Designing a minibinder against an AsnC/Lrp ligand-binding domain protein

The target is a protein containing the ligand-binding domain of the AsnC/Lrp family of transcription regulators. The site consists mainly of its beta strands and nearby loops, including a stretch near the end of the sequence shown.

Target sequence: MVTAIVFVNAETDRIPEVAQEIADLDGVTEVYSVTGAIDLVAMVRVRELDDLSAVVSDRLNKVGGIIETETHIAFRAFSKHDLEAAFSLGS

Starting minibinder, 90 residues long: SPDWSNYDIDVVLIVPDKNGKGVSLQILEAYLDEDDKNILVVRFLDLDGVLREVRIDLTEVPFIGKVGIITVKDDNGNPVMAFVVAEPKQ

The predicted pose of the binder on its target:
């Protein structure tokens, strides 16, 4: 699983419509309306990195009213306990 | 509070560049603190390539659904915006 955060700036009079169109795309799990320098934050979850390119480049970036986007791939946290358990050799 | 070890946790760290544009930082490791499992420890390279750390108290993250956004200070006092995604495992 790959999780990405997509920052979206949109034409001011189309922000609600852009948000809905983005939310309807396959692989987009959530869209948040925010204030400040960024209009929307879209959460994308896909199985593989190649699928992320398909969602973002082929579909999301073609939504009418988008001015620009920026994609950030999230880092998966781990438990040190899981690593220690994996290296235990039957002691 | 939730048992965060039962969650898949993903994180992005964002800081402004010289023009005020948000850029993501290179994360080297992220893990739950062994002594306080509410703390997500994230070690990263800042924009100057210096190894830094933020400690995120997950109980203070204002999650809406699976996503929370919180600004924390790193170990040098610099503000860092954290985007945390937490989803129950399975």
């Amino acid at each position: 699983m790959v999780t990405a955060i997509v920052f979206v700036n949109a034409e001011t009079d189309r922000i609600p419509e852009v948000a809905q169109e983005i939310a309807d795309l396959d692989g987009v799990t959530e869209v948040y309306s925010v204030t400040g320098a960024i209009d929307l934050v879209a959460m994308v979850r896909v199985r593989e990195l190649d699928d992320l390119s398909a969602v973002v480049s082929d579909r999301l970036n073609k939504v009418g009213g988008i001015i620009e986007t920026e994609t950030h791939i999230a880092f998966r946290a781990f438990s040190k306990h899981d690593l220690e358990a994996a290296f235990s050799l039957g002691s | 509070s939730p048992d965060w070890s039962n969650y898949d946790i993903d994180v992005v760290l964002i800081v402004p560049d010289k023009n005020g544009k948000g850029v993501s930082l290179q994360i080297l490791e992220a893990y739950l603190d062994e002594d306080d499992k509410n703390i997500l420890v994230v070690r990263f390279l800042d924009l100057d390539g210096v190894l830094r750390e933020v400690r995120i108290d997950l109980t203070e993250v204002p999650f809406i659904g699976k996503v929370g956004i919180i600004t924390v200070k790193d170990d040098n006092g610099n503000p860092v915006m954290a985007f945390v995604v937490a989803e129950p495992k399975q």

The site offers nonpolar side chains such as I5, F7, M43 and F75, along with polar or charged ones such as Y32, R45, E70, H72 and R76. All structures and binding effects described here are computed, and none is measured. Each mutant is made from the best design so far and compared with it.

1. What does S24H, in the binder's second strand, do? Prediction: binding is greatly reduced. The original serine lies against target H72 and hydrogen-bonds to it. The mutant cannot be placed reliably on the target, so its contacts are unknown, but a histidine ring may be too large for a spot that suits a small hydroxyl group. Serine stays.

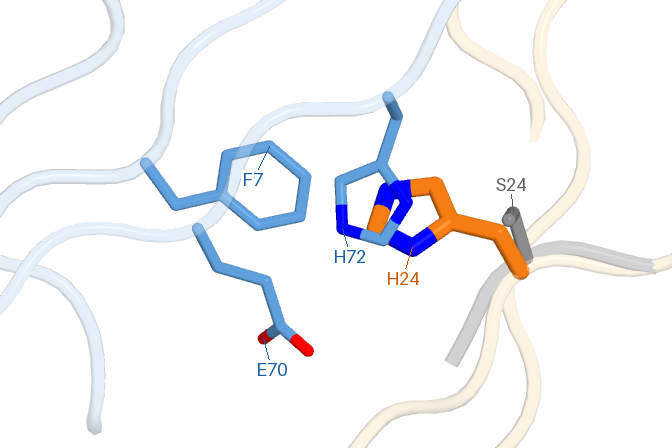
S24H laid onto the earlier design's pose near target F7, E70 and H72, with the old side chain gray, the new one orange and target residues blue. Throughout, dashed lines are the polar contacts of just the one model drawn; the text follows the consensus of the predictions, so the two can differ.

2. How does V12R, in the first strand, fare? Prediction: the mutant scores far below the best design so far. Valine rests against target H72 and A74, whereas arginine yields no trustworthy bound structure. A long, charged side chain is probably hard to accommodate where a compact, nonpolar one sits, and valine is retained.

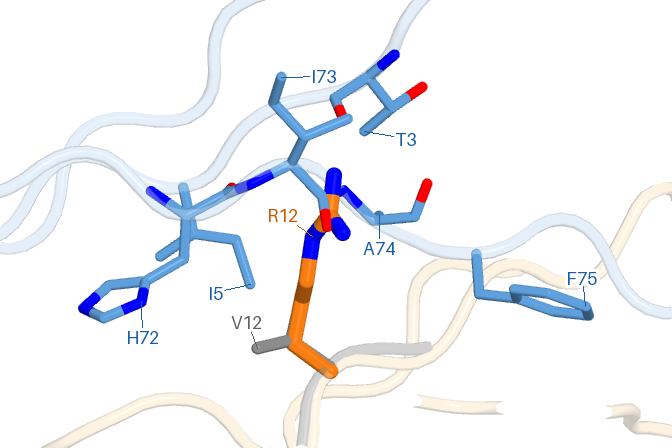
V12R laid onto the earlier design's pose, with target T3, I5, H72, I73, A74 and F75.

3. What follows from G22R, in the second strand? Prediction: binding is improved. Glycine only grazes target E70 and H72, while arginine reaches I38 and E70 and forms a salt bridge with the latter. Binder K21 gives up its own bridge to E70, so the benefit may come from the added packing or a better-placed charge pair. G22R is carried forward.

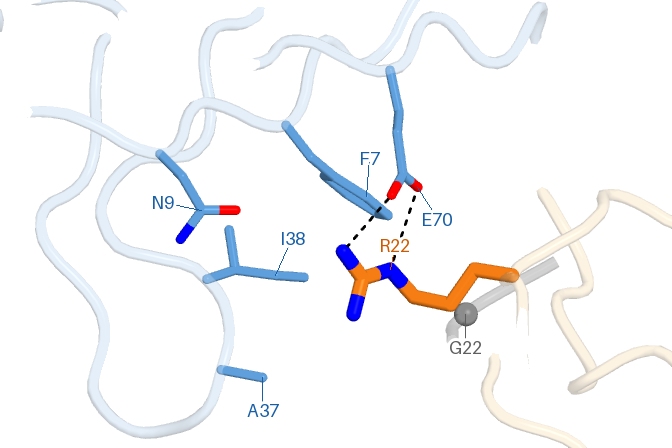
G22R with target F7, N9, A37, I38 and E70.

4. Does E34D, which shortens an acidic loop residue, make a difference? Prediction: binding is essentially unchanged. Glutamate both lies against target K80 and forms a salt bridge with it. Aspartate, one methylene group shorter, keeps only the bridge, which suggests that the lost packing matters little. The design keeps glutamate.

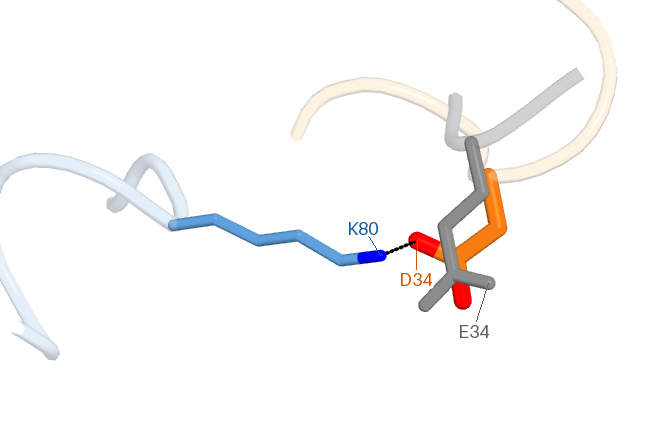
E34D beside target K80.

5. What is the effect of I64Q, in another binder loop? Prediction: the effect is about neutral. Isoleucine touches target Y32 and hydrogen-bonds to it through the backbone. Glutamine still touches Y32, but that bond gives way to one with the backbone of target S33. The exchange may be roughly even, and it is not adopted.

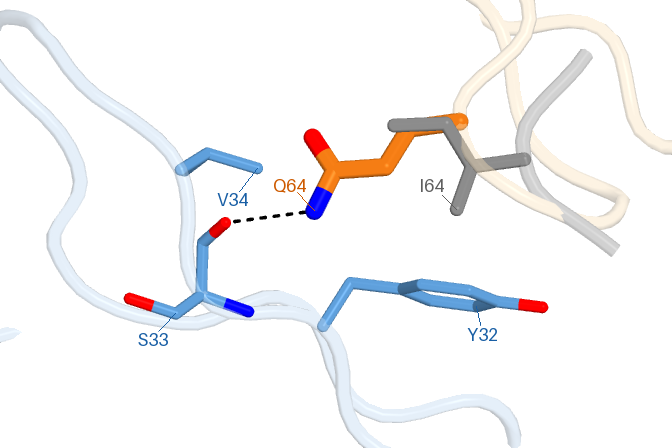
I64Q with target Y32, S33 and V34.

6. What happens when I27Y puts an aromatic ring in the loop after the second strand? Prediction: the effect is strongly negative. Isoleucine nestles against target F75, but with tyrosine the model finds no convincing way to dock the binder. Either the ring's size and shape or its polar hydroxyl could be responsible. The mutation is dropped.

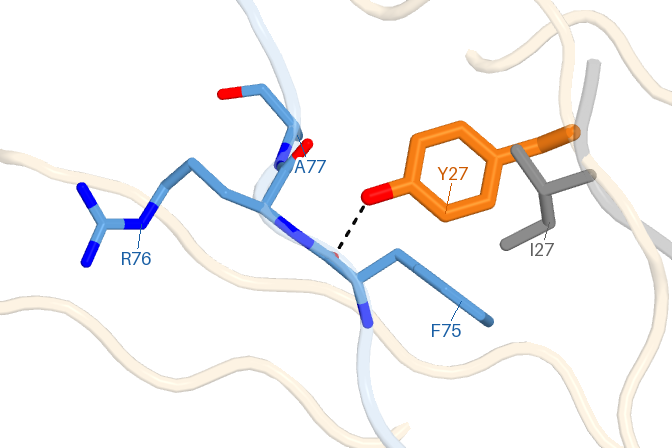
I27Y near target F75, R76 and A77.

7. And I27F, which offers the same ring without the hydroxyl? Prediction: this mutant also scores far below the best design so far. Isoleucine's contact with target F75 again gives way to an uncertain placement. Since both rings fare badly, the hydroxyl alone is an unlikely explanation, and their shared bulk and flat shape are the likelier cause. Isoleucine stays.

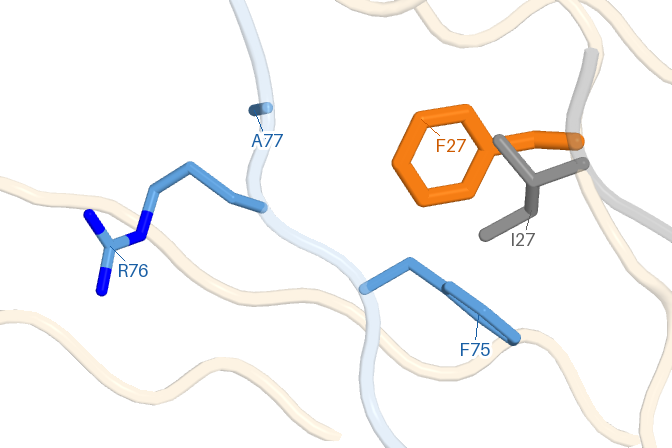
I27F near target F75, R76 and A77.

8. How does the first strand respond to V11Y? Prediction: binding is sharply reduced. Both valine and tyrosine pair with target F75 through a backbone hydrogen bond, and tyrosine adds contacts with F75, R76 and A77. Elsewhere, however, binder V12, S24 and A30 lose their packing against target A74, H72 and F75, respectively. The ring seems to gain its contacts by disturbing the surrounding fit, and valine is kept.

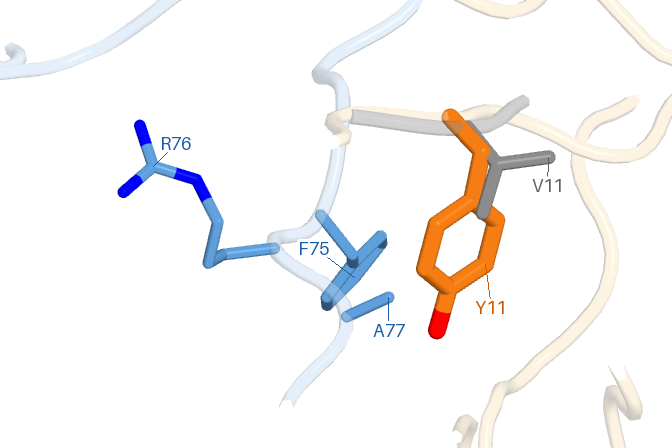
V11Y with target F75, R76 and A77.

9. What about A30I, in the third strand? Prediction: the effect is large and negative. Alanine sits against target F75 and A77, while its backbone hydrogen-bonds to that of F78. No dependable complex emerges for the mutant. Backbone pairing requires a close approach, which a branched isoleucine plausibly obstructs. Alanine remains.

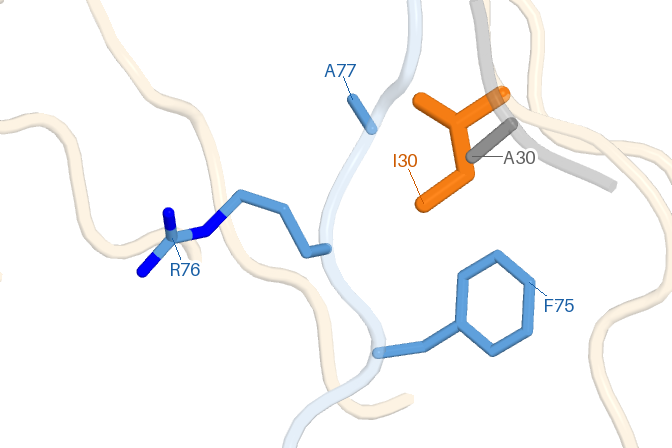
A30I near target F75, R76 and A77.

10. What comes of D10W, which trades a first-strand charge for a large ring? Prediction: the mutant scores about level with the best design so far. Aspartate contacts target R76 and forms a salt bridge with it. Tryptophan loses the bridge but spreads over target T3, R45, A74, F75 and R76, so broader packing may offset the missing charge. It is not carried forward.

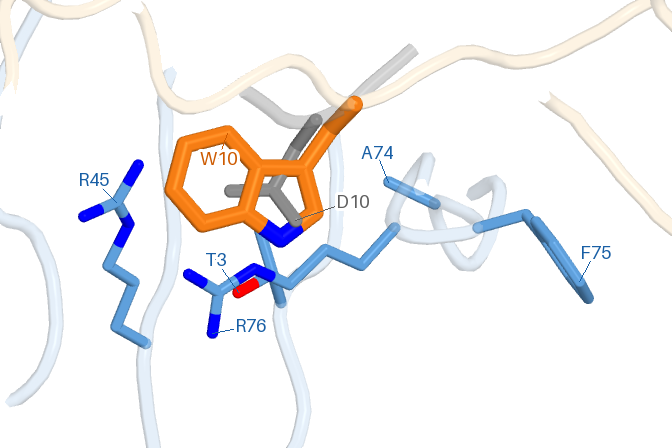
D10W with target T3, R45, A74, F75 and R76.

11. How does D10L, a smaller nonpolar replacement, compare with the best design so far? Prediction: binding is about the same. Leucine also gives up the salt bridge to target R76, while touching T3, A74, F75 and R76. This position apparently accepts either charge pairing or wider nonpolar contact. Aspartate stays.

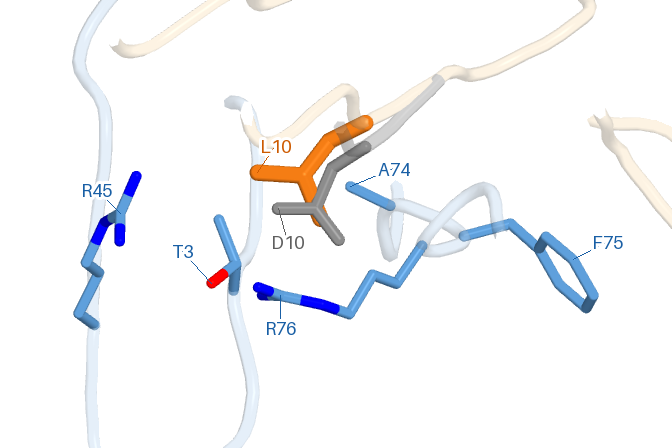
D10L with target T3, R45, A74, F75 and R76.

12. What if E34Q removes a loop charge while preserving side-chain length? Prediction: there is no appreciable change in binding. Glutamine loses glutamate's salt bridge to target K80 and only brushes that lysine. The pair therefore seems to contribute little, as is common for salt bridges that compete with water. The mutation is set aside.

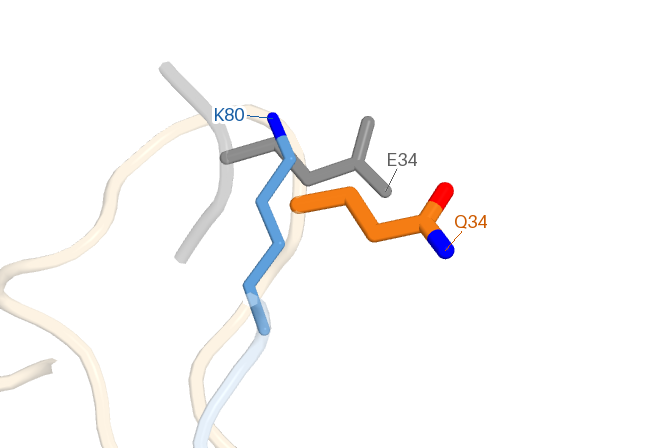
E34Q beside target K80.

13. Where does E34W, a bulky aromatic at the same position, land? Prediction: it scores alongside the best design so far. Tryptophan leans on target K80 without the salt bridge, and binder L32 gains a backbone hydrogen bond with target F78. With aspartate, glutamine and tryptophan all tolerated, position 34 appears to have little influence. Glutamate is retained.

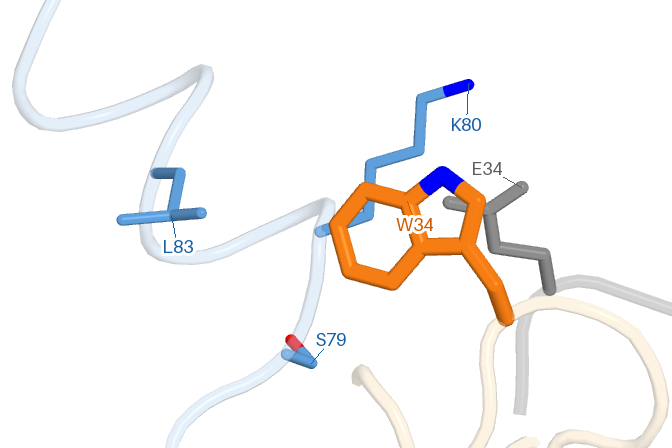
E34W with target S79, K80 and L83.

14. What does V67L do in the sixth strand? Prediction: the effect is positive. Valine contacts target Y32 and M43, whereas leucine contacts Y32 and V41. Binder D10 also gains contact with target T3. The longer side chain may fit this largely nonpolar patch better, although a small shift of the interface could contribute. V67L joins G22R in the best design so far.

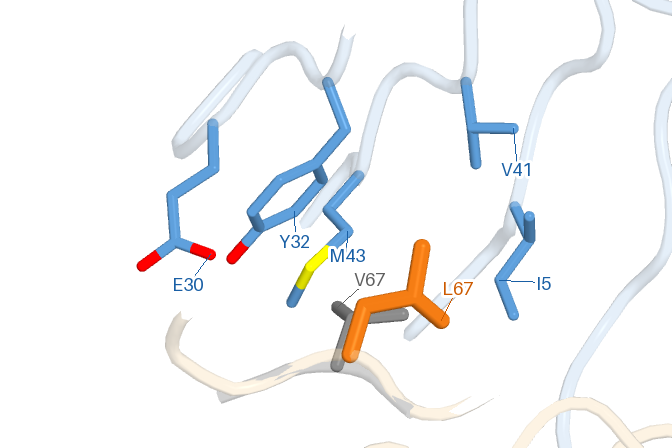
V67L with target I5, E30, Y32, V41 and M43.

15. How does F83V, which removes a ring from the seventh strand, turn out? Prediction: the mutant scores above the best design so far. Valine keeps phenylalanine's contacts with target I5 and F7, and binder M81 now reaches F7 too. Meanwhile, binder D10 loses a salt bridge with target R45, and binder V12 loses contact with target I5. The smaller residue may let the surfaces settle together more comfortably, though these mixed changes do not establish a cause. F83V is carried forward.

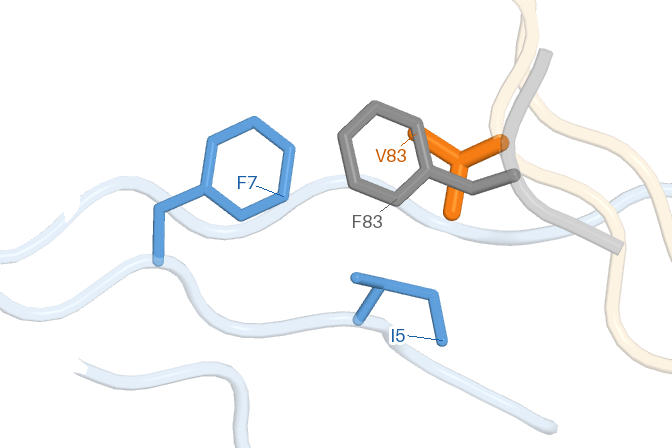
F83V with target I5 and F7.

16. What is the result of V85L, further along that strand? Prediction: binding is effectively unchanged. Valine touches target M43, and leucine reaches both M43 and I5. There seems to be room for the extra carbon, but the added contact brings no evident advantage. Valine stays.

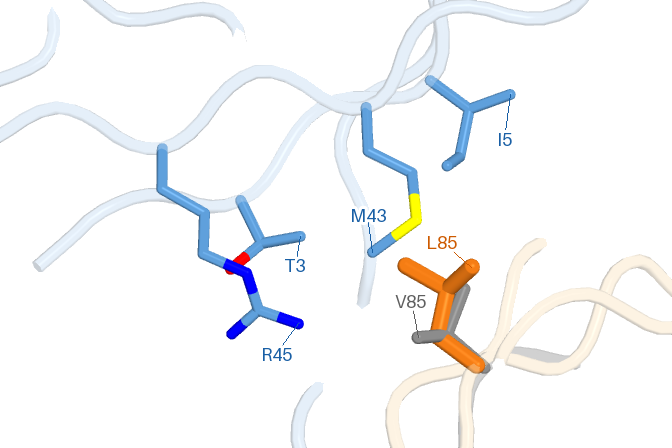
V85L with target T3, I5, M43 and R45.

17. What does the same exchange do next door, as V84L? Prediction: the effect is roughly neutral. Neither residue makes consistent contact with the target. Side chains alternate sides along a strand, so this one probably faces away from the site. Binder I9 loses its packing against target A77, with no clear cost, and the mutation is not kept.

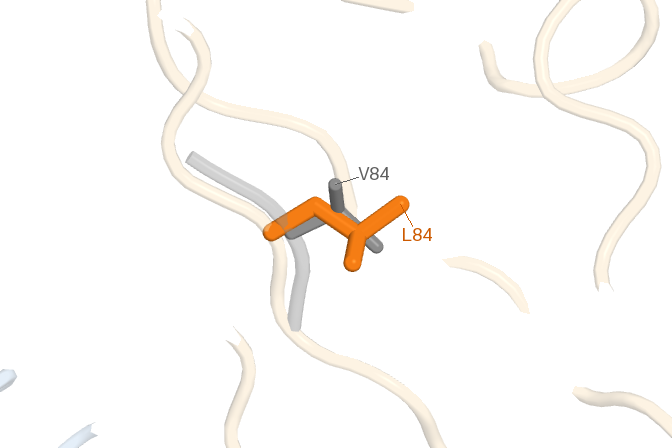
V84L, with no target residue close enough to be drawn.

The best design overall combines G22R, V67L and F83V. Its predicted binding is greatly improved over that of the starting design, and its interface is modelled with confidence.

Final sequence: SPDWSNYDIDVVLIVPDKNGKRVSLQILEAYLDEDDKNILVVRFLDLDGVLREVRIDLTEVPFIGKLGIITVKDDNGNPVMAVVVAEPKQ

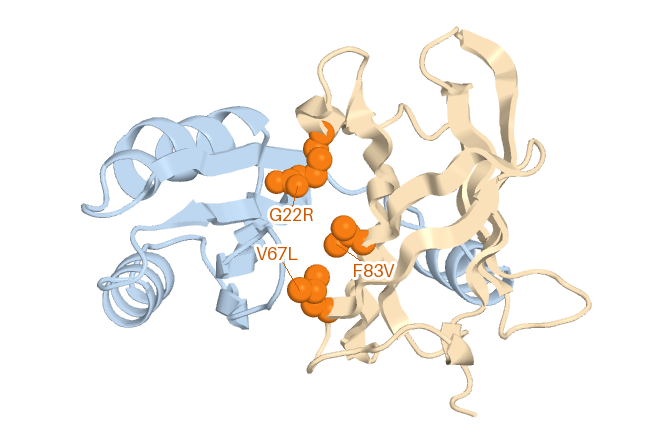
The whole final complex, with the target pale blue, the binder pale orange and the side chains changed by G22R, V67L and F83V as orange spheres.

What does this target want from a binder? The predictions favor a close fit along target residues H72 to F78. Binder I9, V11 and A30 pair their backbones with target A77, F75 and F78, respectively. Around these bonds, the preferred side chains are modest in size: valine at binder positions 11 and 12, a hydrogen-bonding serine at 24, an aliphatic isoleucine at 27 and a small alanine at 30.

Across the target's strands, the predictions favor nonpolar side chains matched to the available space: leucine at binder position 67 against target Y32 and V41, valine at 83 against I5 and F7, and valine or leucine at 85 against M43. They also favor arginine at binder position 22, which in the final model lies against target F7 and I38 and pairs with E70. Binder D8, K66, E87 and K89 form further salt bridges, although no mutant tests their value.

Binder positions 10, 34, 64 and 84 tolerate the replacements tried, with no predicted gain. The changes to avoid are those that add bulk at binder positions 11, 12, 24, 27 and 30, where every larger side chain tried greatly reduces predicted binding, even when it makes new contacts of its own.